# Mutating a minibinder against a bacterial response regulator

The target is a bacterial response regulator, possibly a single domain of it: MFKGRRYLVAEDNQINRIILTEMLTERGATLEQAQNGKEAVELFAESEPQRFDAVLMDAMMPVMDGYEATRAIRKLPRPDAQTTPIVALTANAYADDVKKALDSGMNAHVGKPFKIADLAKALDELQRDDDR

The starting minibinder is: QPFDKRRYELVVVKSEIDHKKGIVTAFVEWMRDGEVKKTEDVVKPLSLLSKKVVEAVEKDPSKMKEALEYLLA

The two are predicted to dock like this:
């Protein structure tokens, strides 16, 4: 269920970025893209409040990784910086990496290679809000 | 016990995009701890990859690894 949703996607790998974009836009989502954590923070910071339904954040990127970018977003002086769901995109699912994601302020994680079902599950659990 | 591909590293030994036959072919190894744990001959319709993915792989063959990870997932 992605129709009408808007996501900020931070992913430096070209193939992963293409596939993620196609998976989501084919299902009615709108995306804004960043290729590193610094771009992700800038796009979020420059956005109007509540522009993004979620951030899909690659954990490992050059310049600024996803954990650093998440911490930077969470420190921005606006209410949605604390509440916007941030989903880690990670190559592994070891417990230490899950803890690192949670400690930085991420809300969920999805393993690579991406499957639409895993993305849907993570985002549906975070985006359910009947009192919008 | 099913083979969980996400627990292994994919190594592309060889691959080819065949536009005439409309297929991608590859021979791959699934590795863990420096050892080959499984090998696989891949033949898949090229239509399972978007045009943008095919173009990216043709410009940089090292990107075939990620493309195959999605095809074989």
């Amino acid at each position: 269920m992605f129709k009408g949703r808007r996501y900020l996607v931070a992913e430096d790998n070209q193939i992963n970025r293409i596939i993620l974009t196609e998976m989501l836009t084919e299902r009615g989502a709108t995306l804004e893209q960043a290729q590193n954590g610094k771009e992700a923070v800038e796009l979020f910071a420059e956005s109007e409040p509540q522009r993004f339904d979620a951030v899909l954040m690659d954990a490992m990127m050059p310049v600024m990784d996803g954990y650093e970018a998440t911490r930077a977003i969470r420190k921005l002086p606006r209410p949605d910086a604390q509440t916007t769901p941030i989903v880690a995109l990670t190559a592994n699912a070891y417990a230490d990496d899950v803890k690192k994601a949670l400690d930085s302020g991420m809300n969920a994680h999805v393993g690579k290679p991406f499957k639409i079902a895993d993305l849907a599950k993570a985002l549906d659990e975070l985006q359910r809000d009947d009192d919008r | 016990q099913p083979f969980d591909k996400r627990r292994y590293e994919l190594v592309v030994v060889k691959s080819e995009i065949d536009h005439k036959k409309g297929i991608v072919t590859a021979f791959v190894e699934w590795m863990r701890d420096g050892e080959v744990k499984k090998t696989e001959d891949v033949v898949k319709p090229l239509s399972l990859l978007s045009k943008k993915v095919v173009e990216a792989v043709e410009k940089d063959p090292s990107k075939m690894k990620e493309a195959l990870e999605y095809l074989l997932a």

All structures and binding outcomes here are computed predictions, not measurements.

Candidate 1. K63Q+A73F changes K63, in the binder's second helix, which hydrogen-bonds to target Q14 and touches Q14 and I15, and the binder's terminal A73, which rests on target P113. The result is predicted to bind more tightly than the starting design. Q63 keeps the hydrogen bond and the I15 contact, while F73 plausibly covers more of the proline. Binder V53 also reaches target I19, and binder Y70 hydrogen-bonds to the backbone of target F114. This becomes the baseline, the design that receives further mutations.

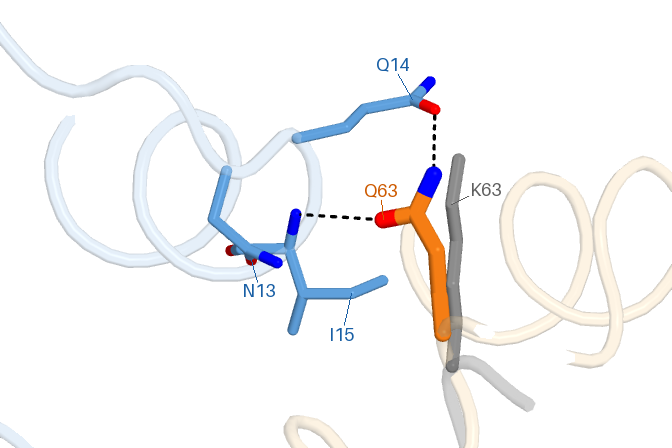
K63Q beside target N13, Q14 and I15, with the old side chain gray, the new one orange and target residues blue. Only one of the repeated predictions is pictured each time, with dashes for its possible hydrogen bonds; the description keeps to bonds found in a majority of the models.

Candidate 2. R6L+A56L replaces a loop arginine that grazes target A91 and K112, and a first-helix alanine lying against target Q14. Predicted outcome: a large loss of affinity, so the baseline stays. No reliable binding arrangement emerges, leaving crowding at binder position 56 as only a guess.

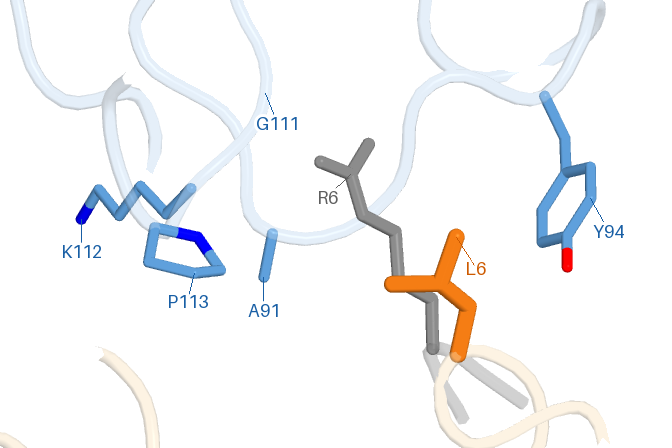
R6L overlaid on the earlier design's pose, near target A91, Y94, K112 and P113.

Candidate 3. V57F+F73Y enlarges a first-helix valine that brushes target I15 and adds a hydroxyl to the ring on target P113. The pair is expected to weaken affinity sharply and is dropped. The binder cannot be placed with confidence, so contacts offer no explanation.

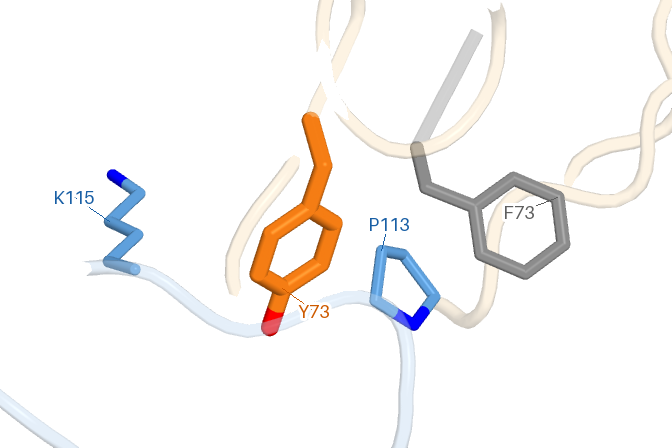
F73Y with target P113 and K115.

Candidate 4. R7Q+E66L alters a loop arginine resting on target Y94 and a second-helix glutamate touching target N13 and I15. Modelled binding is worse than that of the baseline, which stands. Q7 makes no lasting contact, and L66 keeps only I15. Either lost contact could matter, and leucine cannot hydrogen-bond with the target's nearby amides.

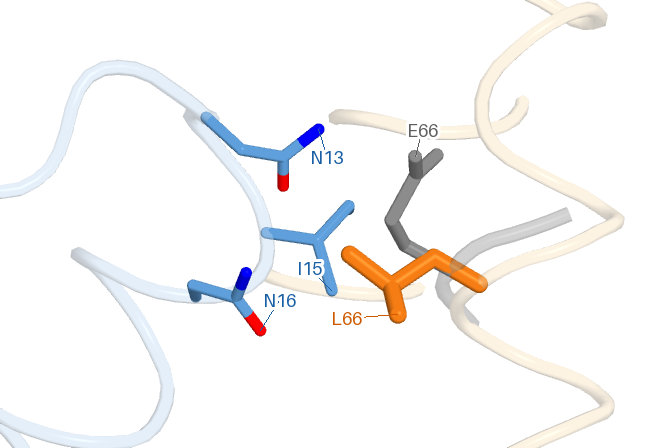
E66L with target N13, I15 and N16.

Candidate 5. S50N+Q63E+E66D changes a loop serine hydrogen-bonded to target E22, the glutamine at target Q14 and I15, and the glutamate at target N13 and I15. This binder is predicted to hold more loosely and is set aside. N50 touches E22 without the hydrogen bond, E63 keeps its predecessor's contacts, and D66 bonds to N13 while still touching I15. The new bond may not repay the one lost.

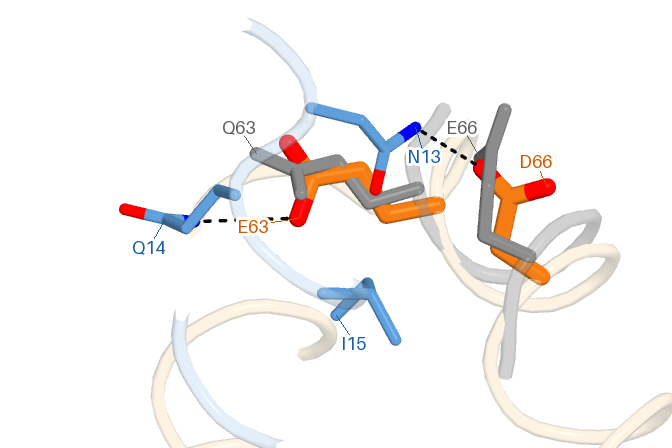
Q63E+E66D with target N13, Q14 and I15.

Candidate 6. R6K+E69M swaps the arginine skimming target A91 and K112, and a second-helix glutamate that scarcely reaches target P113. Predicted outcome: a gain of affinity, making this the baseline. K6 has no steady partner, but M69 settles against P113, whose nonpolar ring probably suits methionine. Binder E66 also gains a hydrogen bond to target N16, and binder Y70 meets target I15. Neither mutation can be credited alone.

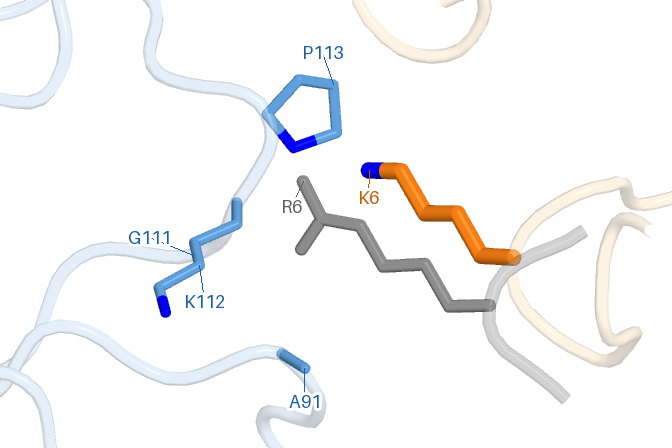
R6K with target A91, G111, K112 and P113.

Candidate 7. V53A+A56K shrinks a first-helix valine nestled against target I15, I18 and I19, and lengthens the alanine beside target Q14. Together they greatly weaken computed affinity, and neither is kept. The model finds no dependable pose. Lost hydrophobic packing is one possible cause, and bulk at binder position 56, as in candidate 2, is another.

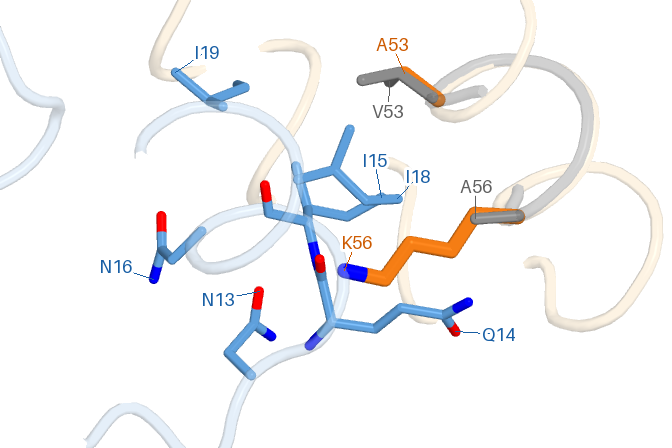
V53A+A56K overlaid on the earlier design's pose, near target Q14, I15, I18 and I19.

Candidate 8. K52N+Q63L+M69K replaces a first-helix lysine on target I18, the glutamine that now bonds to target N13 and touches I15, and the methionine on target P113. Binding is expected to be better than the baseline's, and all three carry forward. N52 hydrogen-bonds to target E22, L63 lies against target Q14 and I15, and K69 keeps P113, presumably through its hydrocarbon stem. Binder A67 gains target I15 as binder V53 leaves it, and binder A56 leaves target Q14. The added bond and nonpolar cover may outweigh those losses.

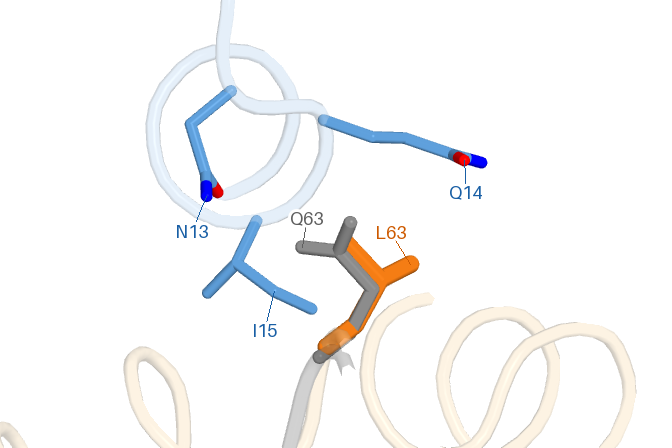
Q63L with target N13, Q14 and I15.

Candidate 9. V53A+F73L trims the valine on target I18 and I19 and removes the aromatic ring from target P113. The result is a far looser binder in the prediction, so the baseline holds. The pose shifts: A53 touches target I15 and I19, while L73 only grazes target A91. Binder E66 loses target N16, and binder K69 loses P113. New contacts, including a salt bridge from binder K6 to target D97, apparently cannot replace the original fit.

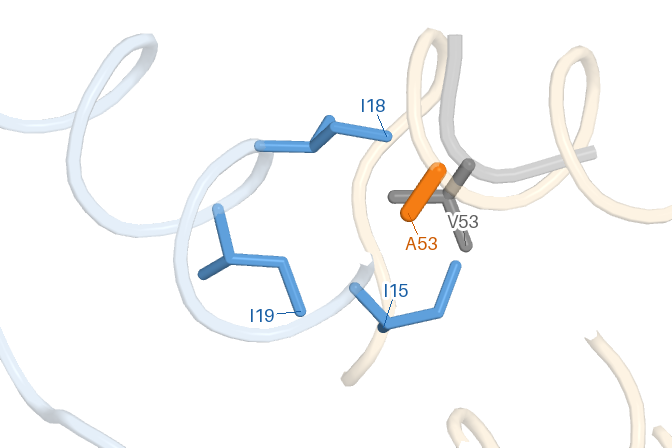
V53A with target I15, I18 and I19.

Candidate 10. L63Y+E66D changes the leucine on target Q14 and I15, and the glutamate that touches target N13 and I15 and bonds to N16. Predicted outcome: a loss of affinity, and the pair is discarded. Y63 keeps the leucine's partners, but D66 bonds to N13 instead of N16, and binder A67 loses I15. Aspartate, one carbon shorter, probably cannot reach N16.

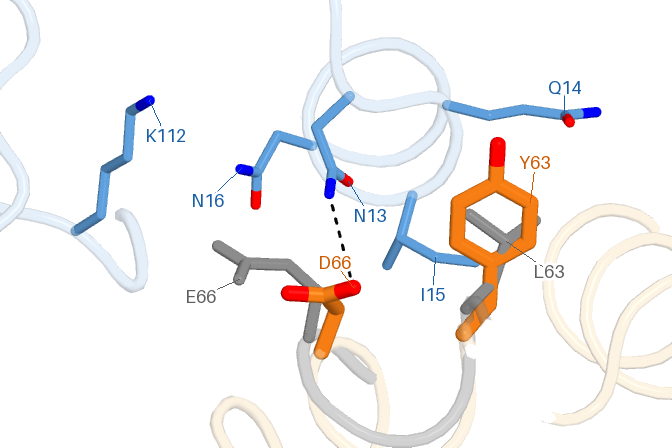
L63Y+E66D with target N13, Q14, I15 and N16.

Candidate 11. S50N+E66N puts asparagine in place of the residues hydrogen-bonded to target E22 and N16, respectively. This weakens predicted affinity severely, leaving the baseline unchanged. N50 still bonds to E22, whereas N66 touches only target N13 and I15. Binder A67 and K69 lose target I15 and P113, suggesting that the second helix sits less snugly.

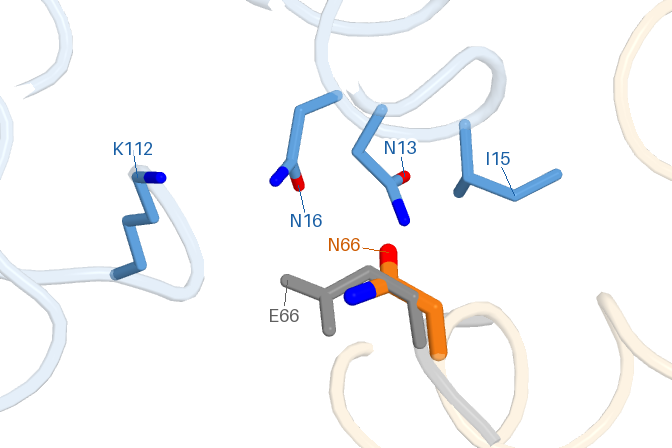
E66N with target N13, I15, N16 and K112.

Candidate 12. S50N+L63Y+E66H alters those same two hydrogen-bonding residues, plus the leucine against target Q14 and I15. Computed binding is far worse than that of the baseline, which remains. Without a trustworthy pose the cause is unclear, although every mutation of binder E66 so far belongs to a losing candidate.

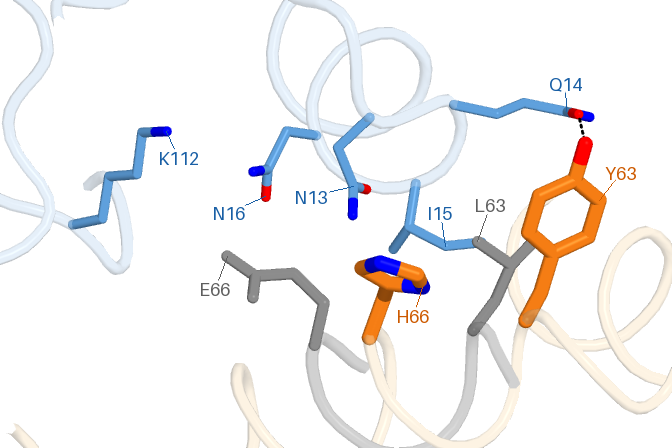
L63Y+E66H with target N13, Q14, I15 and N16.

Candidate 13. K69E+F73Q changes two binder residues that both lean on target P113. The resulting binder is predicted to be much looser and is not kept. Q73 stays on the proline, but E69 has no stable contact. Binder E66 loses target N16, and binder V53 trades target I19 for I15. An acid and an amide are probably poor cover for the proline's nonpolar ring.

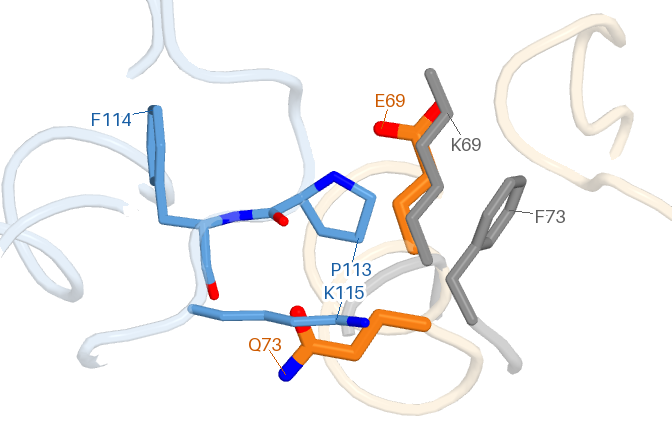
K69E+F73Q with target P113, F114 and K115.

Candidate 14. S50A+F73Y removes the hydroxyl from the serine bonded to target E22 and adds one to the ring on target P113. Predicted outcome: lower affinity, so the baseline continues. Y73 keeps P113, but A50 hardly reaches E22. The missing hydrogen bond is a plausible cost, despite added contacts between the binder's first helix and target Q14, I15 and I18.

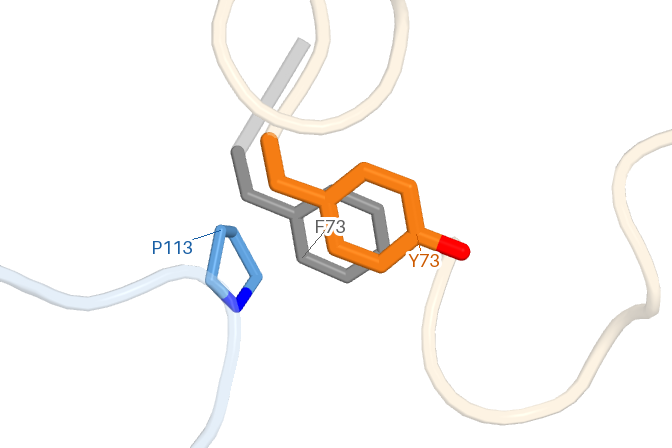
F73Y with target P113.

Candidate 15. N52K+K69E+F73Q replaces the asparagine bonded to target E22, along with the lysine and phenylalanine on target P113. The trio greatly reduces expected affinity and is dropped. K52 returns to target I18, E69 touches P113, and Q73 contacts target P113 and K115 while bonding to the F114 backbone. However, binder E66 loses target N16, and binder A67 loses target I15. The new contacts seem worth less than those given up.

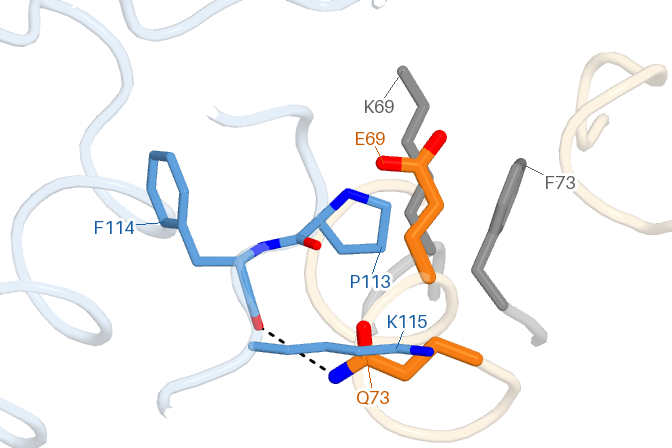
K69E+F73Q with target P113, F114 and K115.

Candidate 16. E66I+Y70F changes both second-helix residues that hydrogen-bond to target N16. The tyrosine also bonds to the target's F114 backbone and touches its I15, I19, P113 and F114. Modelled binding falls far below that of the baseline, which is retained. F70 preserves the ring's packing and I66 touches target N13 and I15, but all three hydrogen bonds vanish, as do the contacts of binder A67 and K69. A new bond from binder F73's backbone to target K115 apparently cannot compensate.

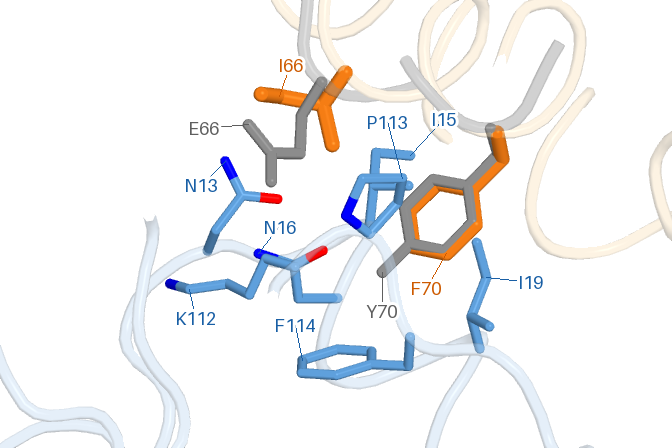
E66I+Y70F with target N13, I15, N16, I19, P113 and F114.

The best design overall is candidate 8, predicted to bind far better than the start. It carries R6K+K52N+K63L+E69K+A73F: QPFDKKRYELVVVKSEIDHKKGIVTAFVEWMRDGEVKKTEDVVKPLSLLSKNVVEAVEKDPSLMKEALKYLLF

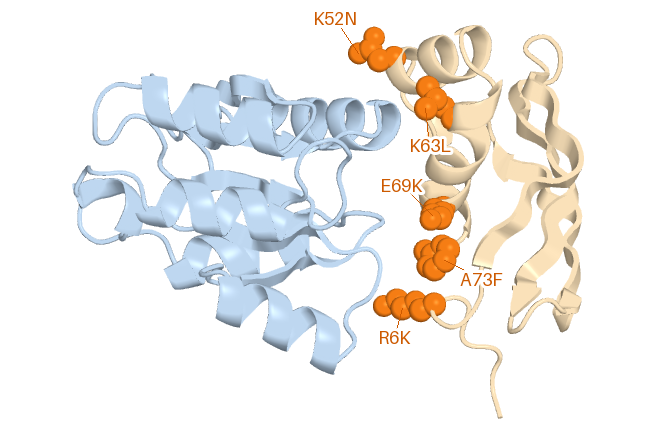
The final complex, with the target pale blue, the binder pale orange and side chains that differ from the start as orange spheres.

The predictions favor a binder that covers the target's nonpolar I15, I18, I19 and P113 while hydrogen-bonding to its N16, E22 and F114 backbone. Because mutations always come in groups, preferences at single positions are inferences. On the binder, Y70 supplies both a ring and a hydroxyl, and E66 has the reach for target N16. Small polar residues, S50 and N52, suit target E22, while hydrophobic V53 and L63 cover the target's isoleucines. Target P113 appears best served by phenylalanine at binder position 73 and a long side chain, methionine or lysine, at 69.

On the binder, the predictions argue against replacing E66, removing the hydroxyl of S50 or Y70, shrinking V53, enlarging A56 or V57, placing glutamate at 69, or exchanging F73 for tyrosine, leucine or glutamine.